# Antibody Fv design against a Metanogen output domain-containing protein

The target was the Metanogen output domain-containing protein from Thermoprotei.

Target sequence: MDNCELRLNFLRAVYSEICGIGVLTEGVVYQASQAVGRIFAENIGQTPALEAIKTALKKIGLEDFNVQRGEHEDFIVEIGASQCLICSFKEKPLPDFCPIPGFLCSILEKATGKIVFPLRWENRRFVVHENAKCRIKIRVYQSRSKG

Starting Fv, numbered sequentially along each chain: VH: EVQLQESGPSLVKPSQTLSLTCSVTGDSVTSNAWSWIRKFPGNKLEYMGYIDLEGDAYYHPSLKSRISITRDTSKNQHYLQLSSVTTEDTATYYCANFQLEYWGEGTLVTVSA VL: DIVLTQSPATLSVTPGDSVSLSCRASQSVYGNLHWYQQKSHESPRLLIKYGTERASGIPSRFSGSGSGTDFTLSINSVETEDFGMYFCQQRSLPPLTFGGGTKLEIK

A model of the two together, with the target as the first chain:
């Protein structure tokens, strides 16, 4: 195990203990992750929304993902569960503690100039884990004049 | 540094269309999204709408039948039109970027017979 | 629509006092809450973005805290230039809305 992997495992362990203390909520994680996403959005610059998401995911080291458009011009992002550093560290998904929704919402806000917010799944969270994938749906609130 | 300046008439008669121009310097009108905001007598602020990077506009639902926000890329300007005005539309009108970090100086528009 | 309720409506203080202004949202806006100052005959000025981040050029006596539904703008040692209106704004969900404002005035 190289030094990078050792450091990552240490940080994942610390994060897991913070989650257990009960000071983190989905909202707090979302807010912190938005701040990180704004930094990445500025570094990426102005690019089309689909490309911006793919570039941002690659810049945080993800390779197993799919991004597609849904109804109401939503973005649906699927990430292979084996690449999720937080969920793969625990034996089960931790949807309350996923930084990806807030991160991507900031990317999309920069790329579109629109209000952006993640939708909740049936589990009442921003992230659902099914079939070895994490799924996130993000609403981009559209102009009324667009068909 | 981005600078914004509103221009247009200060007096409009009821039932007419209010038309305002926002001139943008220090940035391209196509590189950002741009907002219109108004402040009523009594210090109440209303976010009227914005035009996005693709030139599509979003409007406050209470205004959607009367408002139009457009842009002219060659003049580096964006515009507000508000039709069928009444005295209740008397306000100071501001243009700003989408994030409301840069604001114009504002222009008082009085709707009066 | 997300309603933002600011309190108090008016706050009368002496320069040097420290004050806190409240903004409460009718539902969670997470961290998408921003604070603006507007002095007489001036345009609004962004003070605090995303609940806690000072905007560029804003003096350190201004600070923001809170998340979710309850937000506070604090001014440590009010200066004479700080008197005016203070507004919060949410950008979590359309329509974007402002609070009713707090007037900070000299006692």
């Amino acid at each position: 195990m190289d030094n990078c992997e050792l450091r990552l495992n240490f940080l994942r362990a610390v994060y897991s203990e913070i989650c257990g203390i009960g000071v983190l909520t989905e909202g707090v994680v979302y807010q912190a992750s938005q701040a990180v996403g704004r930094i990445f959005a500025e570094n990426i610059g102005q690019t089309p929304a689909l490309e911006a998401i793919k570039t941002a995911l690659k810049k945080i080291g993800l390779e197993d993902f799919n991004v597609q458009r849904g109804e109401h011009e939503d973005f649906i992002v699927e990430i292979g569960a084996s690449q999720c550093l937080i969920c793969s560290f625990k034996e089960k998904p931790l949807p309350d503690f996923c930084p990806i929704p807030g991160f991507l919402c900031s990317i999309l806000e920069k790329a579109t100039g629109k209000i952006v917010f993640p939708l909740r799944w049936e589990n009442r969270r921003f992230v659902v884990h099914e079939n070895a994938k994490c799924r996130i749906k993000i609403r981009v609130y559209q102009s009324r004049s667009k068909g | 540094e981005v600078q914004l300046q509103e221009s247009g008439p200060s007096l409009v008669k009821p039932s007419q269309t209010l038309s305002l121009t926002c001139s943008v310097t220090g940035d391209s009108v196509t590189s950002n999204a741009w907002s219109w905001i108004r402040k009523f007598p009594g210090n109440k602020l209303e976010y009227m709408g914005y035009i996005d990077l693709e030139g599509d506009a979003y409007y406050h639902p209470s205004l959607k039948s009367r408002i139009s926000i457009t842009r002219d890329t060659s003049k580096n300007q964006h515009y507000l039109q508000l039709s069928s005005v009444t005295t209740e539309d008397t306000a100071t009108y501001y243009c700003a970027n989408f994030q409301l970090e840069y604001w114009g100086e504002g222009t008082l528009v009085t709707v009066s017979a | 629509d997300i309603v933002l309720t600011q309190s108090p409506a008016t706050l009368s203080v002496t320069p040097g006092d420290s004050v806190s202004l409240s903004c409460r949202a009718s539902q969670s806006v997470y961290g998408n809450l921003h604070w603006y100052q507007q002095k007489s005959h001036e345009s609004p000025r962004l003070l605090i973005k995303y609940g806690t981040e000072r905007a560029s050029g804003i003096p350190s006596r201004f600070s923001g805290s809170g998340s979710g539904t309850d937000f506070t703008l604090s001014i440590n040692s009010v200066e004479t230039e700080d008197f005016g209106m203070y507004f919060c704004q949410q950008r979590s969900l359309p329509p974007l809305t402002f609070g009713g404002g707090t007037k900070l005035e000299i006692k």

All structures and outcomes were computed, and none was measured experimentally.

1. Heavy-chain Ala57Leu with light-chain Tyr30Thr and Leu93Arg was predicted to bind more weakly than the starting baseline. Light-chain Tyr30 had lain against target Gly27, Tyr30, Phe117 and Phe126 and hydrogen-bonded to Arg120. Light-chain Leu93 had covered target Phe117 and Tyr141, while the heavy-chain Ala57 backbone had bonded to target Ser143. The candidate could not be placed reliably, but poorer coverage of those aromatic residues was a plausible cause.

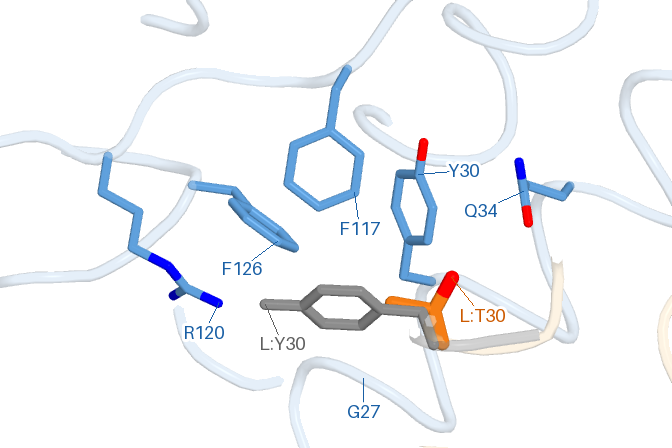
Light-chain Tyr30Thr near target Tyr30, Phe117, Arg120 and Phe126, with the old side chain gray, the new one orange and the target blue. The close-ups each come from a single predicted structure, whose polar contacts are dashed; only those that persist from model to model count as bonds in the text.

2. Heavy-chain Tyr50Leu with light-chain Leu93Ser and Leu96Gln was computed to be strongly unfavorable. Heavy-chain Tyr50 had contacted target Lys114, and the two leucines had met target Ile115, Phe117 and Tyr141. No dependable complex emerged. Polar side chains probably suited that hydrophobic patch poorly, although no substitution was isolated.

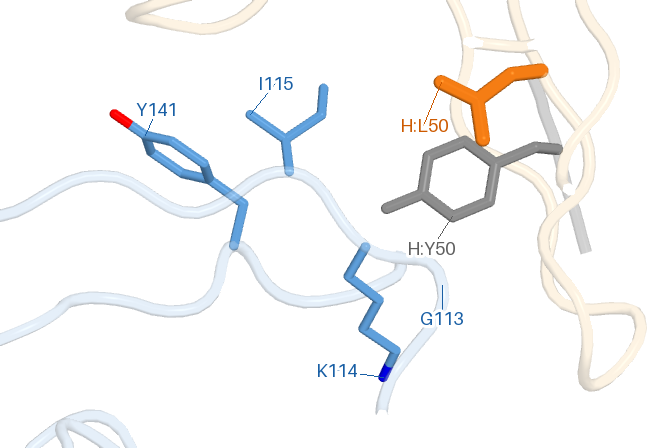
Heavy-chain Tyr50Leu near target Lys114, Ile115 and Tyr141.

3. Light-chain Pro94Glu alone was predicted to be highly deleterious. The proline ring had rested against target Ile115 and Tyr141. The new binding geometry was uncertain, but burying a carboxylate there would likely be costly, and the loop may also have lost rigidity.

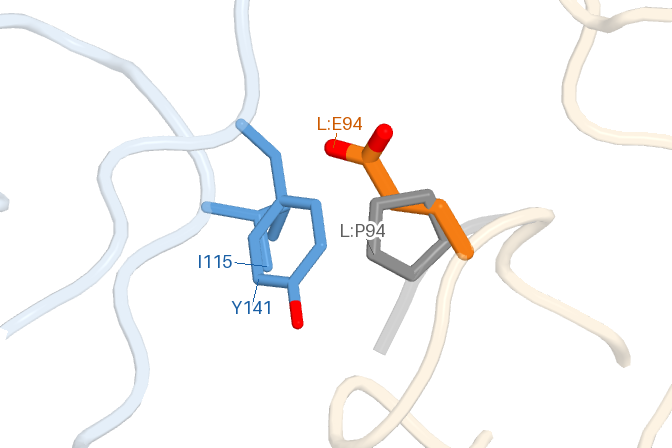
Light-chain Pro94Glu, overlaid on the baseline pose, beside target Ile115 and Tyr141.

4. With heavy-chain Ala57Ser and light-chain Gly31Arg and Tyr50Lys, the modelled interface deteriorated sharply. Light-chain Tyr50 had lain against target Arg38, and light-chain Gly31 had grazed target Gln31. The candidate had no well-defined orientation. Losing the ring while adding positive charges near Arg38 seemed a likelier cause than the small heavy-chain change.

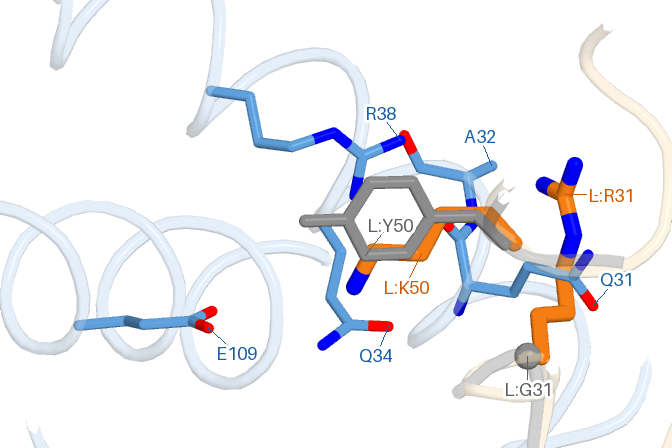
Light-chain Tyr50Lys and Gly31Arg, overlaid on the baseline pose, near target Gln31, Gln34 and Arg38.

5. Light-chain Ser92Asn was predicted to bind more tightly and became the baseline. Serine had only brushed target Ile115 and Phe117, whereas asparagine settled against Phe117. The larger side chain apparently supplied enough reach to engage the ring while remaining polar.

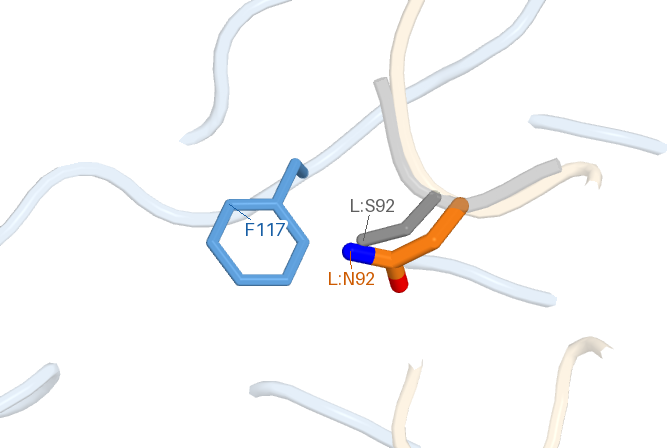
Light-chain Ser92Asn beside target Phe117.

6. Heavy-chain Asp52Pro and Asp56Ser with light-chain Tyr50Arg were far inferior by the score. Asp56 had lacked a steady partner, but Asp52 had formed a salt bridge with target Lys114, and the tyrosine had contacted target Arg38. With no trustworthy model of the complex, the missing carboxylate and repulsion between arginines remained only likely explanations.

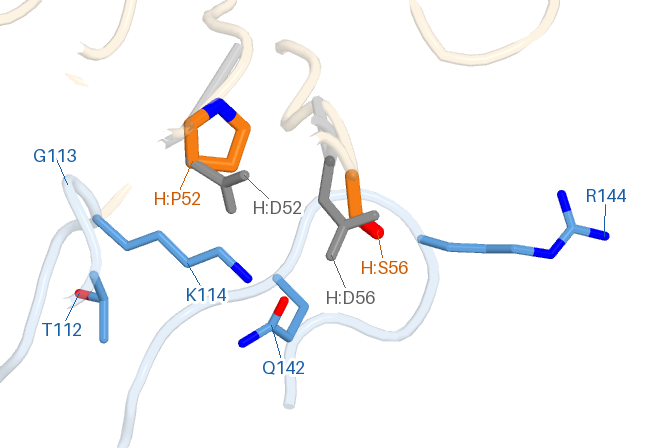
Heavy-chain Asp52Pro and Asp56Ser near target Lys114, Gln142 and Arg144.

7. Heavy-chain Tyr50Asp and Ala57Leu with light-chain Tyr50Asp were predicted to weaken binding greatly. In this baseline both heavy-chain residues made only glancing contacts, whereas light-chain Tyr50 still leaned on target Arg38. The candidate could not be positioned with confidence. An acid might seem a natural partner for arginine, but it may have been a poor replacement for a broad aromatic face.

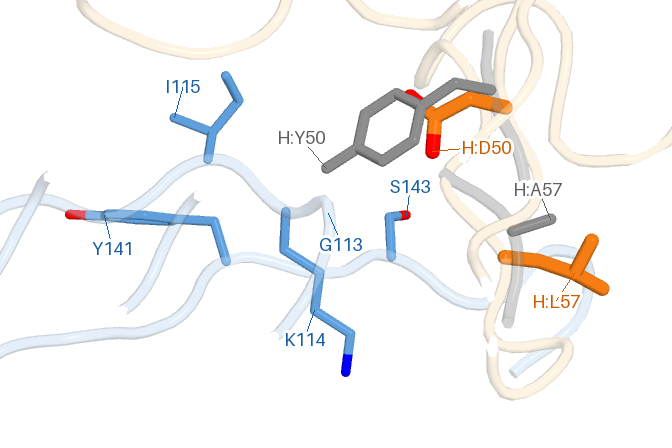
Heavy-chain Tyr50Asp and Ala57Leu, overlaid on the baseline pose, near target Lys114, Tyr141 and Ser143.

8. Heavy-chain Asp52Asn by itself was computed to be very unfavorable. Asparagine kept roughly the shape of aspartate but lacked the charge for its salt bridge with target Lys114. Although the resulting geometry was unresolved, so conservative a substitution strongly suggested that the charge mattered.

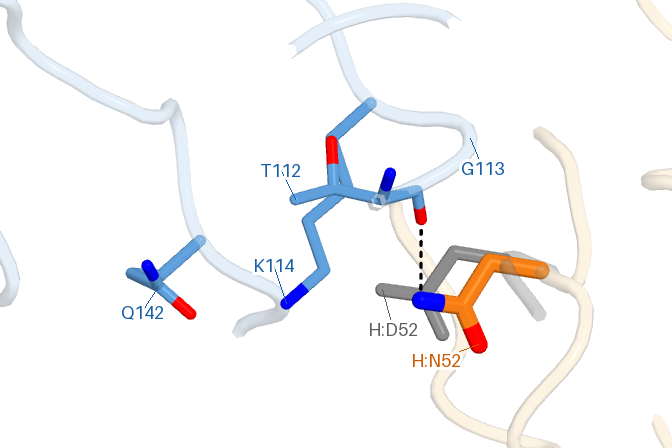
Heavy-chain Asp52Asn near target Gly113, Lys114 and Gln142.

9. Heavy-chain Leu53Tyr and Glu54Ala with light-chain Tyr30Glu were predicted to be severely deleterious. Leu53 had contacted target Thr112, and Glu54 had made another salt bridge to target Lys114. No reliable arrangement was found. Removing that acid, along with the light-chain ring that met the target's aromatic residues and Arg120, probably contributed.

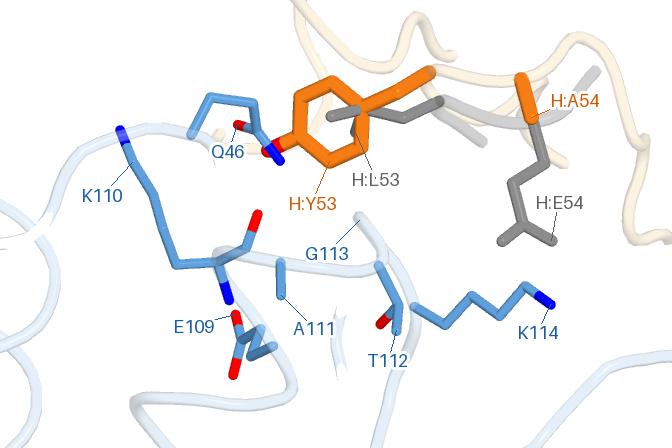
Heavy-chain Leu53Tyr and Glu54Ala, overlaid on the baseline pose, near target Gln46, Thr112 and Lys114.

10. Light-chain Pro94Leu was inferior by the score. Leucine kept the contacts with target Ile115 and Tyr141, and heavy-chain Phe98 gained target Gly113 and Lys114. However, light-chain Tyr30 and Asn92 lost target Phe117, and light-chain Asn32 lost its hydrogen bond to target Gln34. Together with the glutamate result, this suggested that proline provided both a nonpolar surface and a loop shape that seated the light chain.

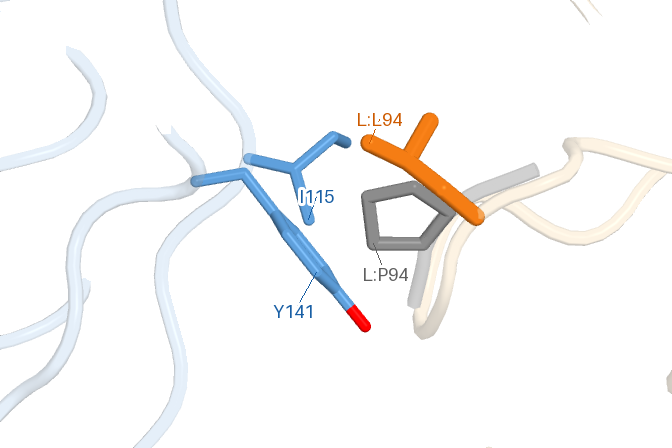
Light-chain Pro94Leu beside target Ile115 and Tyr141.

11. With heavy-chain Thr30Ser, Tyr50Gly and Leu53Phe, the modelled interface improved, and all three were carried forward. Where leucine had contacted target Thr112, Phe53 also reached Gln46, Ala111 and Gly113, and its backbone hydrogen-bonded to Gln46. Ser30 merely skimmed that glutamine, and Gly50 gave up the tyrosine's marginal contacts. Elsewhere, heavy-chain Phe98 gained target Gly113 and Lys114, light-chain Pro94 replaced Tyr30 and Asn92 against target Phe117, and light-chain Leu93 lost target Tyr141. The wider footprint of Phe53 plausibly helped, but it was not tested alone.

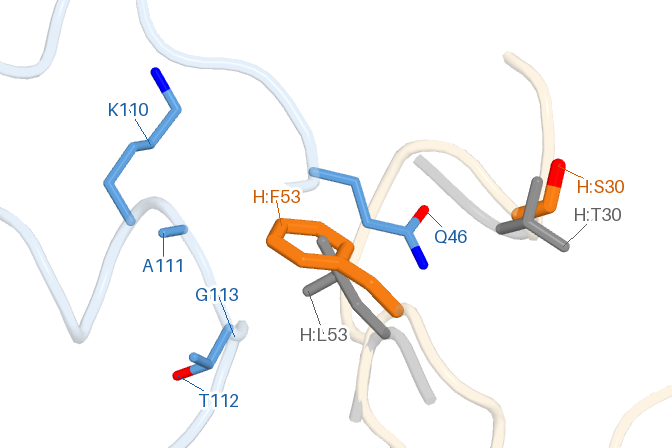
Heavy-chain Leu53Phe and Thr30Ser near target Gln46, Ala111, Thr112 and Gly113.

12. Heavy-chain Ala57Met and Gln99Tyr with light-chain Thr52Ser were computed to be favorable and entered the baseline. Met57 turned a faint contact with target Ser143 into a hydrogen bond between backbones. Tyr99 lay against target Glu109, where glutamine had made no lasting contact, and light-chain position 52 remained without a steady partner. The gains apparently outweighed losing the heavy-chain Phe53 hydrogen bond, the heavy-chain Phe98 contact with target Ile115, and the salt bridge from light-chain Glu53 to target Arg38.

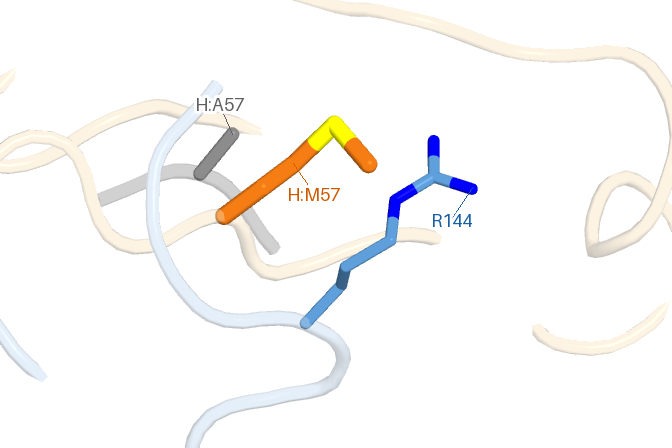
Heavy-chain Ala57Met near target Arg144.

13. Light-chain Tyr50Lys alone was predicted to bind much more weakly. The tyrosine had rested on target Arg38, and the candidate had no convincing placement. Charge repulsion may have contributed, but candidates carrying arginine or aspartate here had also fared badly, making loss of the ring the likeliest common cause.

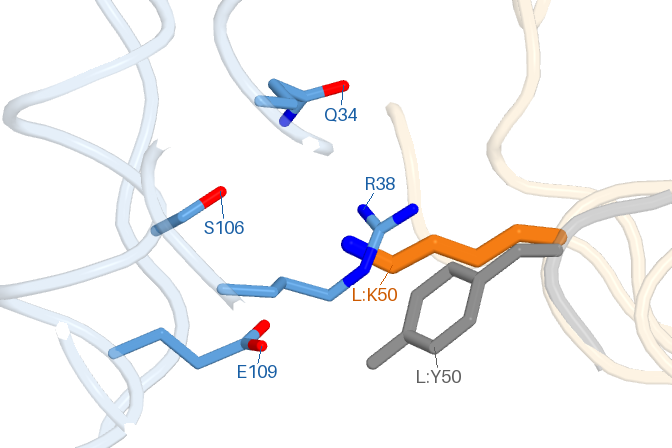
Light-chain Tyr50Lys, overlaid on the baseline pose, near target Gln34, Arg38 and Glu109.

14. Heavy-chain Met57Ala and Tyr99Phe with light-chain Gly31Ser were predicted to be deleterious. Phe99 retained target Glu109, Ser31 engaged target Gln31, and heavy-chain Phe98 regained target Ile115. However, Ala57 lost the backbone bond to target Ser143, and heavy-chain Asp56 lost its contact with target Gln142. Methionine may therefore have helped position this loop, although the accompanying substitutions left that uncertain.

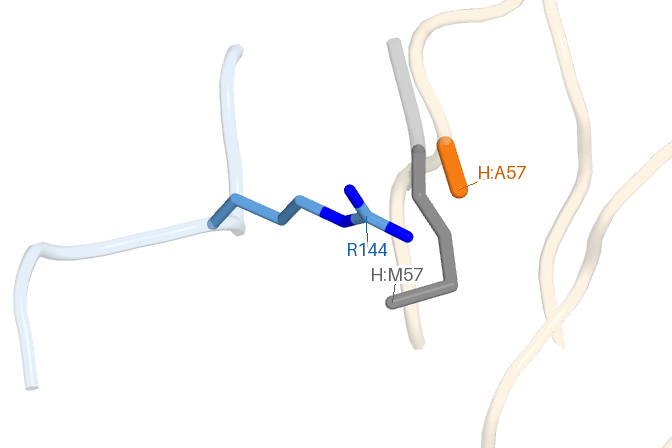
Heavy-chain Met57Ala near target Arg144.

15. With heavy-chain Gly50Tyr and Tyr99Gln and light-chain Leu93Met, the modelled interface deteriorated. The restored Tyr50 contacted target Lys114 and Ile115 and hydrogen-bonded to the target backbone, while Met93 kept leucine's contact with target Phe117. Against that, Gln99 lost target Glu109, and heavy-chain Tyr58 lost target Ile115. Those losses may have dominated, but the contacts alone did not settle the cause.

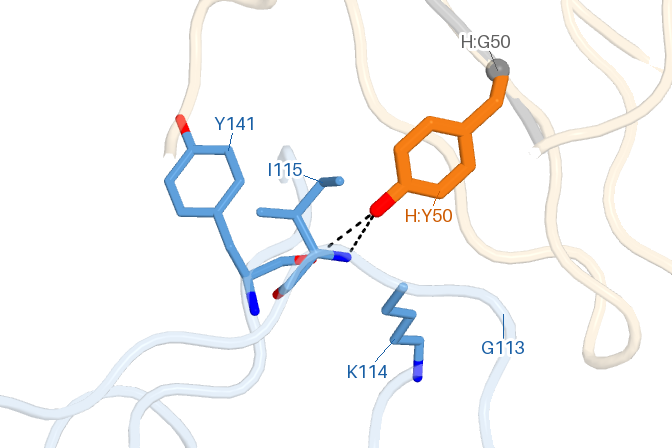
Heavy-chain Gly50Tyr near target Lys114, Ile115 and Tyr141.

Candidate 12 was the best overall, far superior to the start by the score and with a confidently predicted interface. It carried heavy-chain Thr30Ser, Tyr50Gly, Leu53Phe, Ala57Met and Gln99Tyr, and light-chain Thr52Ser and Ser92Asn.

Final sequence: VH: EVQLQESGPSLVKPSQTLSLTCSVTGDSVSSNAWSWIRKFPGNKLEYMGGIDFEGDMYYHPSLKSRISITRDTSKNQHYLQLSSVTTEDTATYYCANFYLEYWGEGTLVTVSA VL: DIVLTQSPATLSVTPGDSVSLSCRASQSVYGNLHWYQQKSHESPRLLIKYGSERASGIPSRFSGSGSGTDFTLSINSVETEDFGMYFCQQRNLPPLTFGGGTKLEIK

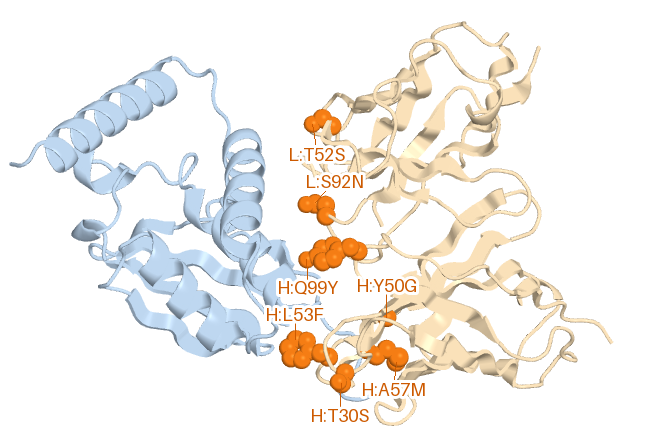
The final complex, with the target pale blue, the binder pale orange and side chains that differ from the start as orange spheres.

On the heavy chain, the predictions favored acids around target Lys114: Asp52 most clearly, joined by Glu54 and Asp56. They also favored aromatic residues at positions 53, 98 and 99 against target Gln46 and the stretch from Glu109 to Lys114. Heavy-chain Tyr58 covered target Ile115 and Tyr141, while its neighbors Met57 and Tyr59 made backbone bonds to target Ser143.

On the light chain, they favored Tyr30 by target Tyr30 and Arg120, Asn32 by target Gln34, Tyr50 against target Arg38, and asparagine over serine at position 92. Nonpolar Leu93, Pro94 and Leu96 suited the target's Ile115, Phe117 and Tyr141 patch. The clearest things to avoid were neutralizing heavy-chain Asp52, replacing light-chain Pro94, trading light-chain Tyr50 for a charged residue, and bringing charge onto that hydrophobic patch.